Biochemist: The target is a DUF4920 domain-containing protein from Gemmatimonadota, with this sequence: MRSALIASMPSLLVAMSCATVGGLRTEPLDRGVARRYSAPFDSVMTVVPAAVVSAGLDLKESQCYGDSLCVVIGTEGMTVGPSGNMGSMARVVVEATGDATIIRVLSRRRMANQVAAKEDYSLEILSQIEARLGLPHL

The starting minibinder is: QQQRRREQRRILREVIRAVERAIRQLQQQIQQGQQQQQQQRRRFRRSQRGLRRLKAGEATQDDFSFLAQQLRRAGASNEIIRAAAQVGLFAMSA

Structural biologist: All structures and effects here come from comparing computed predictions, not from measurements.

Biochemist: What does A84V+M92Q+S93N do to the binder?

Structural biologist: All three sit in helix 4. Ala84 has no steady target contact, while Met92 rests against the target's Arg25 and Ser93 hydrogen-bonds to it. The variant ranks higher and becomes the parent sequence. Val84 stays off the interface, Gln92 adds a hydrogen bond to target Glu61, and Asn93 adds one to the backbone of target Gly22, with the Arg25 contacts preserved. These polar additions plausibly help, though no single mutation can take the credit.

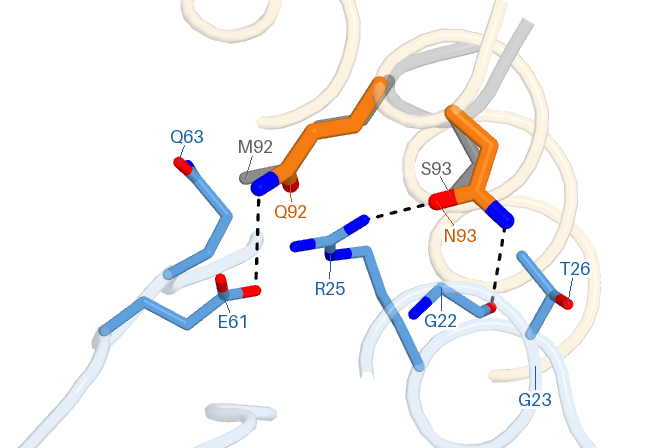
S93N and M92Q near target Gly22, Arg25, Thr26 and Glu61, with old side chains gray, new ones orange and target residues blue. Each close-up shows one of several predicted models, with close polar atoms joined by dashes; the discussion ignores those that don't recur across predictions.

Biochemist: What about N78Y+R82L+F90I, in the same helix?

Structural biologist: Asn78 hydrogen-bonds to the target's Ala96 backbone, Arg82 forms a salt bridge with target Glu95, and Phe90 leans on target Thr26. Predicted binding is reduced. Tyr78 shifts to target Thr97 and Gly98, and Ile90 still meets Thr26. Leu82 retains packing against target Leu29 and Leu69 but cannot form the salt bridge, which may be part of the cost.

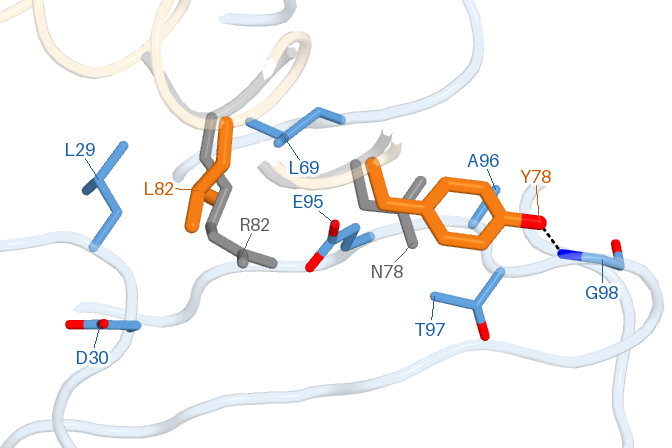
R82L and N78Y with target Leu29, Leu69 and Glu95 through Gly98.

Biochemist: And F64N+S65K+I81L?

Structural biologist: In helix 3, Phe64 lies against target Tyr65, and Ser65 hydrogen-bonds to the target backbone at Cys64 and Gly66. Ile81, in helix 4, touches target Leu69. This variant ranks lower. Asn64 still meets Tyr65, Lys65 trades the backbone bonds for one to target Gln63, and Leu81 only grazes Leu69. Lost bonds and looser packing could both contribute.

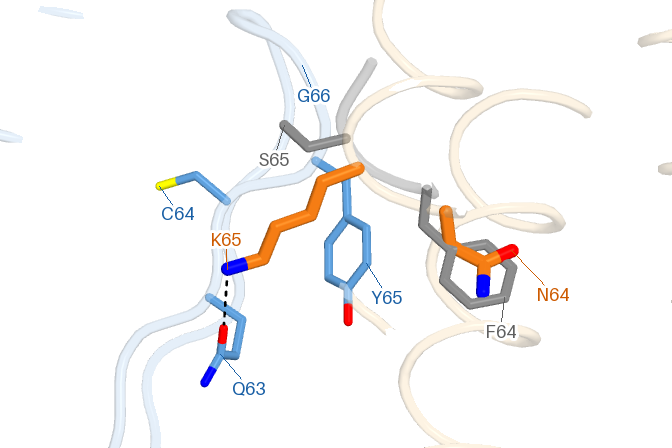
S65K and F64N beside target Gln63 through Gly66.

Biochemist: How does Q61D+Q69L+R82E fare?

Structural biologist: In helix 3, Gln61 contacts target Gln63 and hydrogen-bonds to Tyr65, while Gln69 skims target Gly66 and Asp67. Arg82 pairs with target Glu95. The variant ranks far worse, and the binder cannot be placed reliably. Glu82 would probably repel Glu95, but its effect isn't separable from the others.

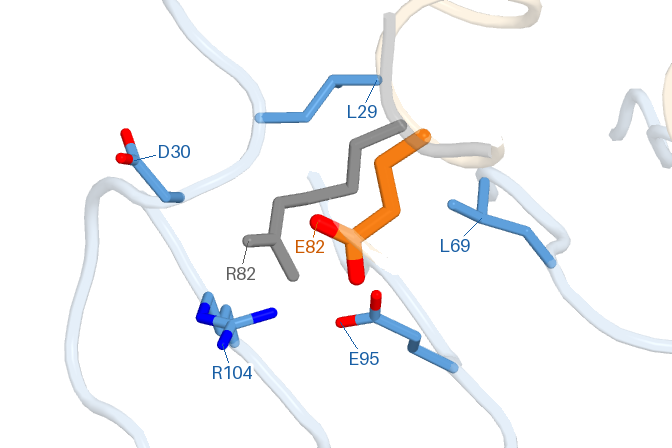
R82E overlaid on the parent's pose, near target Leu29, Asp30, Glu95 and Arg104.

Biochemist: What happens with S65I alone?

Structural biologist: This replaces the serine bonded to the target's Cys64 and Gly66 backbone. It is predicted to be strongly deleterious. Ile65 touches target Tyr65 but makes none of those bonds, and binder Gln61 loses its packing against target Gln63. Neither isoleucine nor lysine preserves the backbone bonds, so a small hydroxyl side chain seems best suited to this close approach.

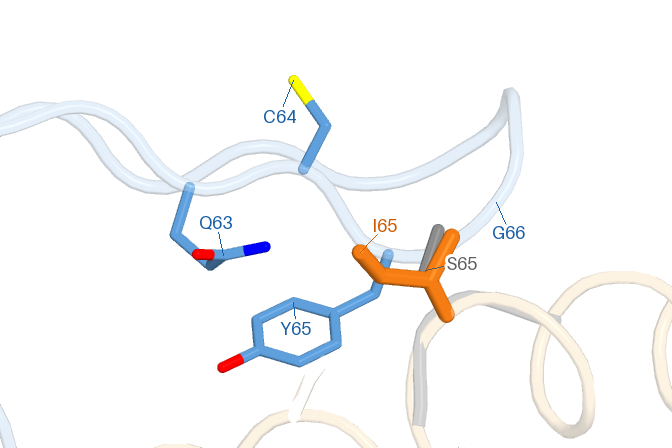
S65I beside target Cys64, Tyr65 and Gly66.

Biochemist: And N93D?

Structural biologist: Asn93 hydrogen-bonds to the target's Arg25 and Gly22 backbone. The variant comes out behind in the prediction. Asp93 gains a salt bridge with Arg25 but loses the Gly22 bond. Asparagine's amide can donate a hydrogen bond, which a carboxylate cannot, and that apparently matters more here than pairing charges.

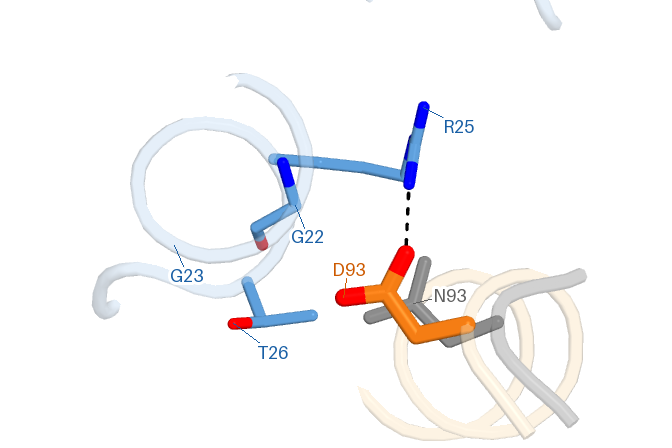
N93D with target Gly22, Arg25 and Thr26.

Biochemist: What comes of F64L+R82S?

Structural biologist: Phe64 contacts target Tyr65, and Arg82 lies along target Leu29 and Leu69 while pairing with Glu95. Predicted binding is greatly reduced. Leu64 still touches Tyr65, but Ser82 hardly reaches its neighbors. Binder Gln86 also loses Leu29, and binder Leu89 loses Tyr65. Removing arginine's length and charge may loosen helix 4 on the target, although F64L could share the blame.

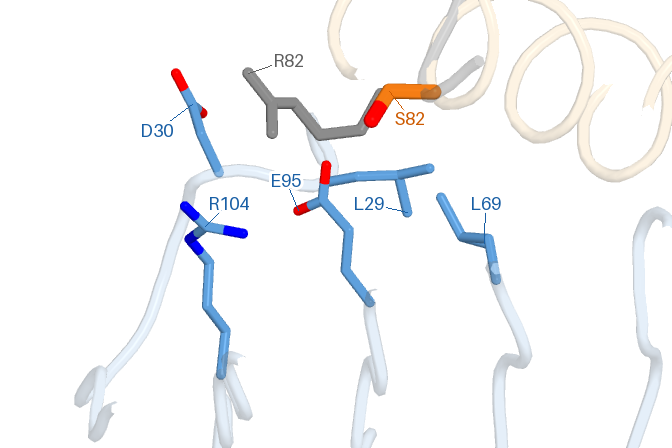
R82S among target Leu29, Leu69 and Glu95.

Biochemist: What about Q36D?

Structural biologist: Gln36 is in a binder loop, with no lasting target contact. The mutation is predicted to be beneficial and joins the parent sequence. Asp36 doesn't engage the target either. Elsewhere, binder Gln61 gains hydrogen bonds to target Gln63 and the Cys64 backbone, while binder Ser65 and Leu89 stop packing against target Tyr65. The effect is presumably indirect, and these shifts don't clearly explain it.

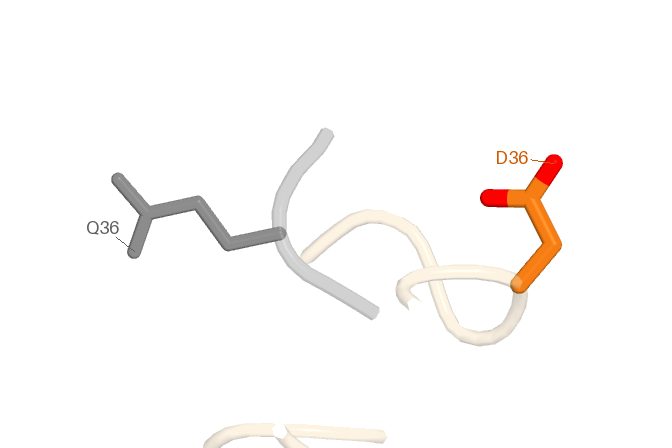
Q36D with the old binder overlaid on the new pose and no target residue near enough to draw.

Biochemist: How does F90Y compare?

Structural biologist: Phe90 rests on target Thr26. Predicted binding is essentially unchanged, so the parent sequence stays. Tyr90 makes the same contact, suggesting that the ring does the packing and the hydroxyl adds little.

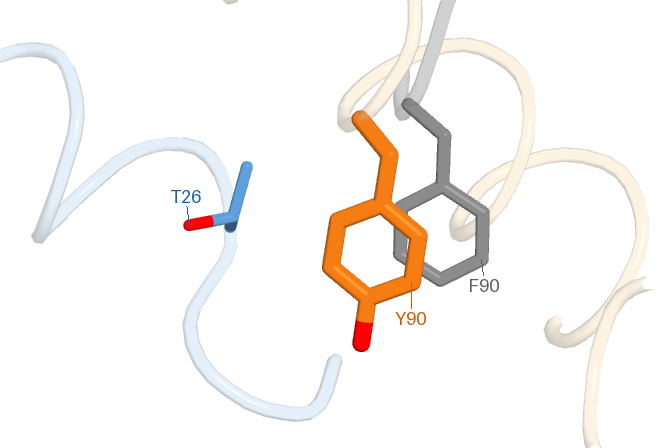
F90Y against target Thr26.

Biochemist: And A85R?

Structural biologist: Ala85, in helix 4, sits against target Tyr65. The variant ranks far lower, with no dependable arrangement of the complex. The helix probably lies so close to the target here that a methyl group fits and an arginine has no room.

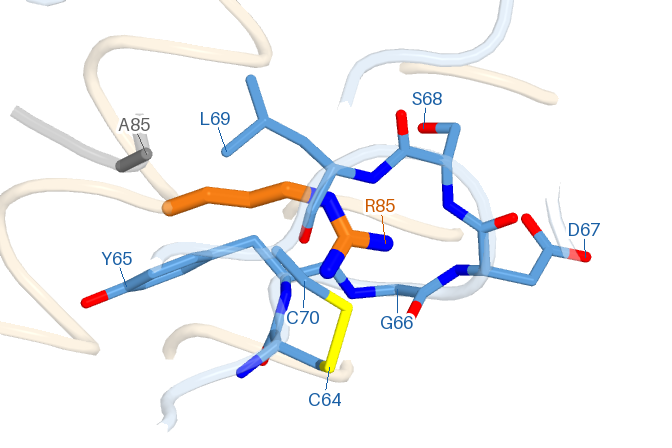
A85R overlaid on the parent's pose, beside target Cys64 through Cys70.

Biochemist: What does Q61V do?

Structural biologist: Gln61 now hydrogen-bonds to the target's Gln63, Tyr65 and Cys64 backbone. The mutation is predicted to be neutral and isn't kept. Val61 retains only packing against Gln63, while binder Ser65 loses its Cys64 bond and regains contact with Tyr65. Glutamine's bonds seem dispensable, perhaps because they offer little over bonds to water.

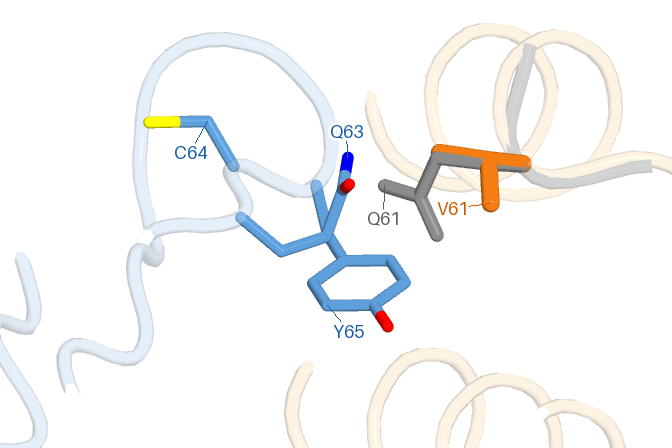
Q61V with target Gln63, Cys64 and Tyr65.

Biochemist: And F64K+F90N?

Structural biologist: The binder's Phe64 and Phe90 rings meet target Tyr65 and Thr26, respectively. This variant comes out far behind in the prediction, and its placement is uncertain. Swapping both rings for polar side chains likely removes useful nonpolar packing, but either change could dominate.

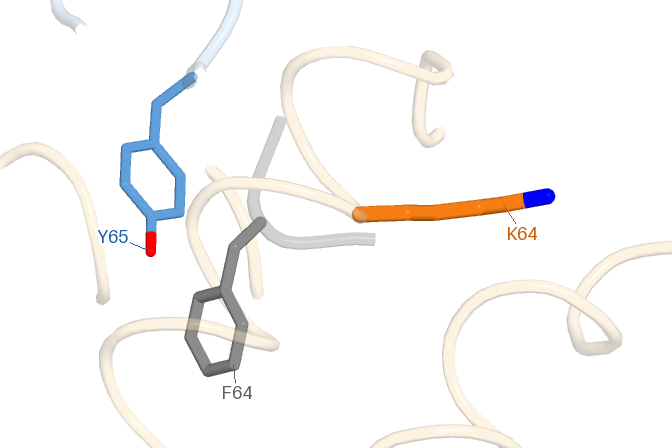
F64K near target Tyr65.

Biochemist: What about F64Y?

Structural biologist: Again the starting point is Phe64 against target Tyr65. The variant ranks about level with the parent sequence, which stays. Tyr64 preserves that contact, although binder Gln86 loses its packing against target Leu29. Keeping an aromatic ring appears sufficient here.

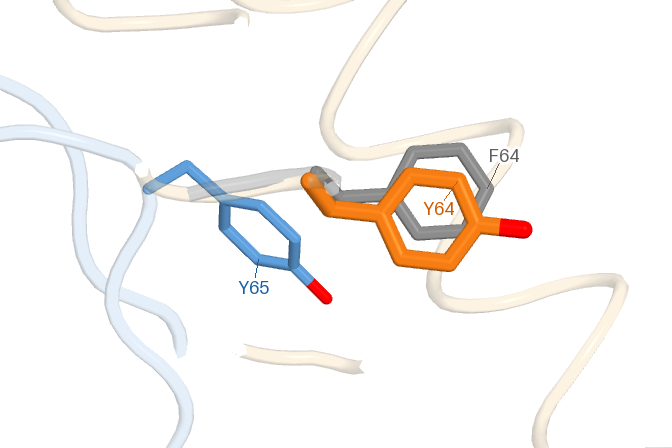
F64Y near target Tyr65.

Biochemist: How does Q61G+I81D+F90V turn out?

Structural biologist: Gln61 bonds to the target strand from Gln63 to Tyr65, Ile81 touches target Leu69, and Phe90 touches target Thr26. The combination is predicted to be strongly deleterious, leaving no trustworthy contacts to read. A charge beside Leu69, a helix-loosening glycine and a smaller side chain at position 90 are all possible causes.

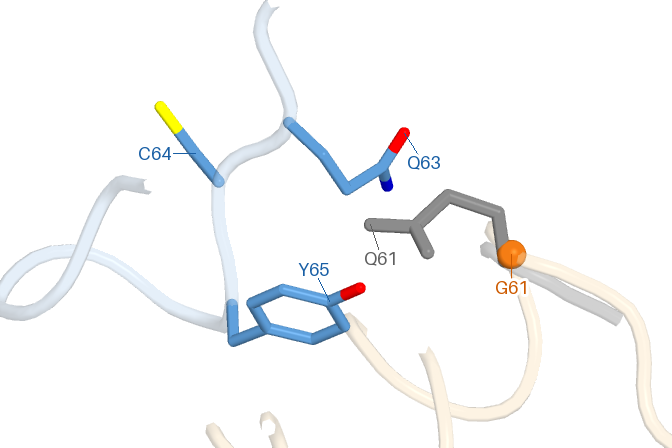
Q61G with target Gln63, Cys64 and Tyr65.

Biochemist: And Q35G+F90Y?

Structural biologist: Gln35 is a binder loop residue without steady target contact, and Phe90 lies on target Thr26. Predicted binding is improved, and both mutations enter the parent sequence. Tyr90 keeps the Thr26 contact, and Gly35 gains none. Since F90Y alone is neutral, the gain points to Q35G, by itself or together with the tyrosine. Glycine might ease the loop's turn, but the contacts offer no explanation.

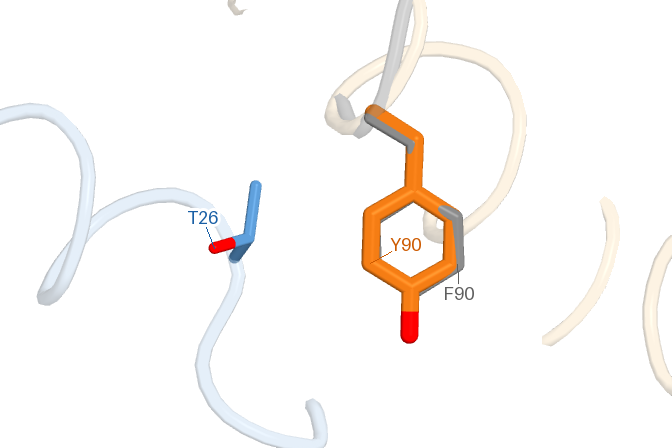
F90Y beside target Thr26.

Biochemist: What happens with A68K+Y90H?

Structural biologist: Ala68, in helix 3, nestles against target Tyr65, while Tyr90 meets target Thr26. The variant ranks much worse and has no reliable position on the target. Lysine may crowd Tyr65, as suspected for arginine at binder position 85, though the histidine's share is unknown.

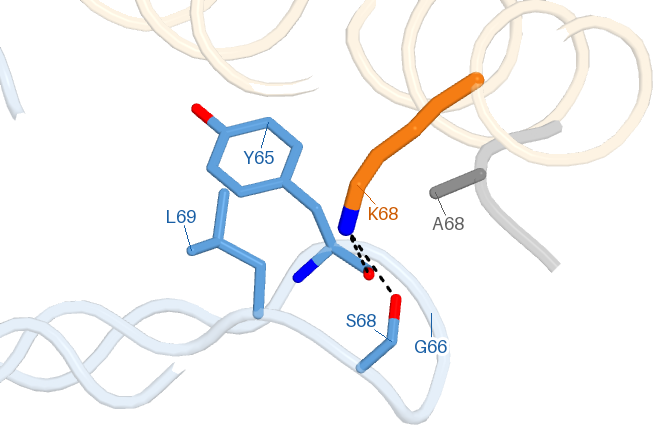
A68K near target Tyr65, Gly66, Ser68 and Leu69.

Biochemist: What about L89A?

Structural biologist: Leu89, in helix 4, contacts target Arg25 and Leu29. Predicted binding is about the same, so leucine stays. Ala89 touches target Arg25 and Thr26, and binder Gln61 loses its Cys64 backbone bond and its packing against Tyr65. Leucine's bulk seems to contribute little.

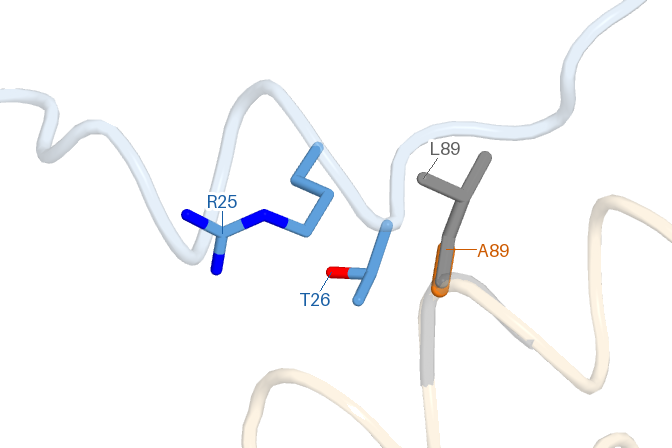
L89A near target Arg25 and Thr26, with the old binder overlaid on the new pose.

Biochemist: And L89R?

Structural biologist: This replaces the same leucine beside target Arg25 and Leu29. It is predicted to be neutral and isn't carried forward. Arg89 packs more widely, forms a salt bridge with target Glu61, and hydrogen-bonds to target Tyr65 and the Arg25 backbone. However, it sits near Arg25's positive charge, and binder Gln61 and Gln86 lose some bonding to the target backbone. Gains and losses may cancel.

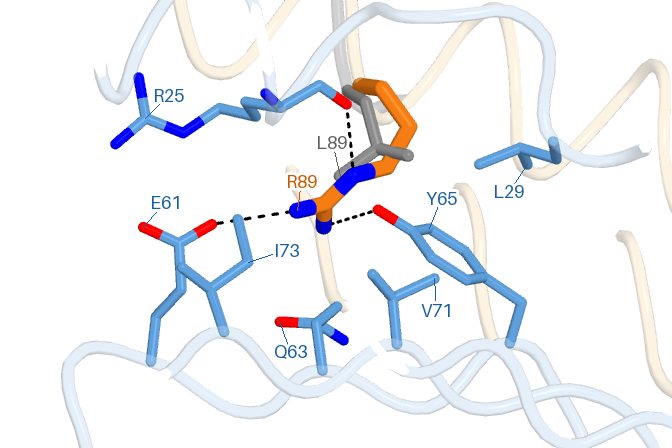
L89R among target Arg25, Leu29, Glu61, Tyr65 and Val71.

Biochemist: Which design ranks best overall?

Structural biologist: The one carrying Q35G+Q36D+A84V+F90Y+M92Q+S93N, which ranks far higher than the start and has a confidently predicted interface: QQQRRREQRRILREVIRAVERAIRQLQQQIQQGQGDQQQQRRRFRRSQRGLRRLKAGEATQDDFSFLAQQLRRAGASNEIIRAVAQVGLYAQNA

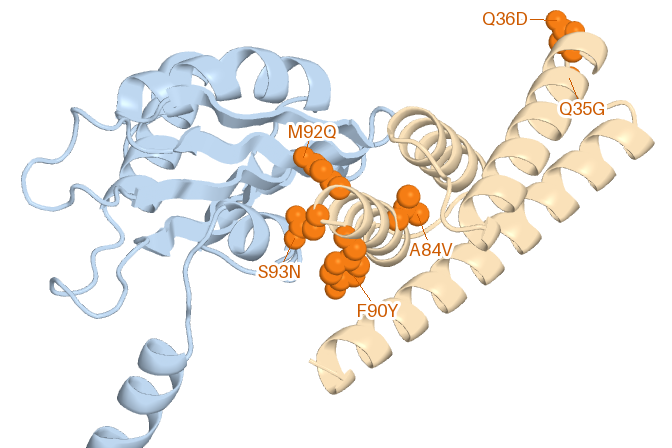
The whole final complex, with the target pale blue, the binder pale orange and side chains that differ from the start as orange spheres.

Biochemist: So what does this target want from a binder?

Structural biologist: The predictions favor two helices fitted closely around the target's Tyr65 and Leu69 and reaching to Arg25. Single mutations give the clearest evidence: the binder does best with a small, hydrogen-bonding Ser65, a compact Ala85, and an amide rather than an acid at position 93, facing the target's Gly22 backbone.

Combined mutations suggest, less firmly, keeping binder Ala68 small, Ile81 nonpolar, and phenylalanine or tyrosine at positions 64 and 90. They also favor Arg82, which offers both packing and a charge for target Glu95. Binder Gln86 bonds to the target backbone at Thr26, Glu27 and Leu29, and Gln92 bonds to target Glu61, but neither is tested alone.

Binder positions 61 and 89 tolerate some quite different side chains, so extra contacts need not improve predicted binding, while loop positions 35 and 36 can matter without touching the target. The predictions mainly argue against bulky, charged replacements for the alanines beside target Tyr65, stripping away the nonpolar packing, and giving up the bonds that Ser65 and Asn93 make to the target backbone.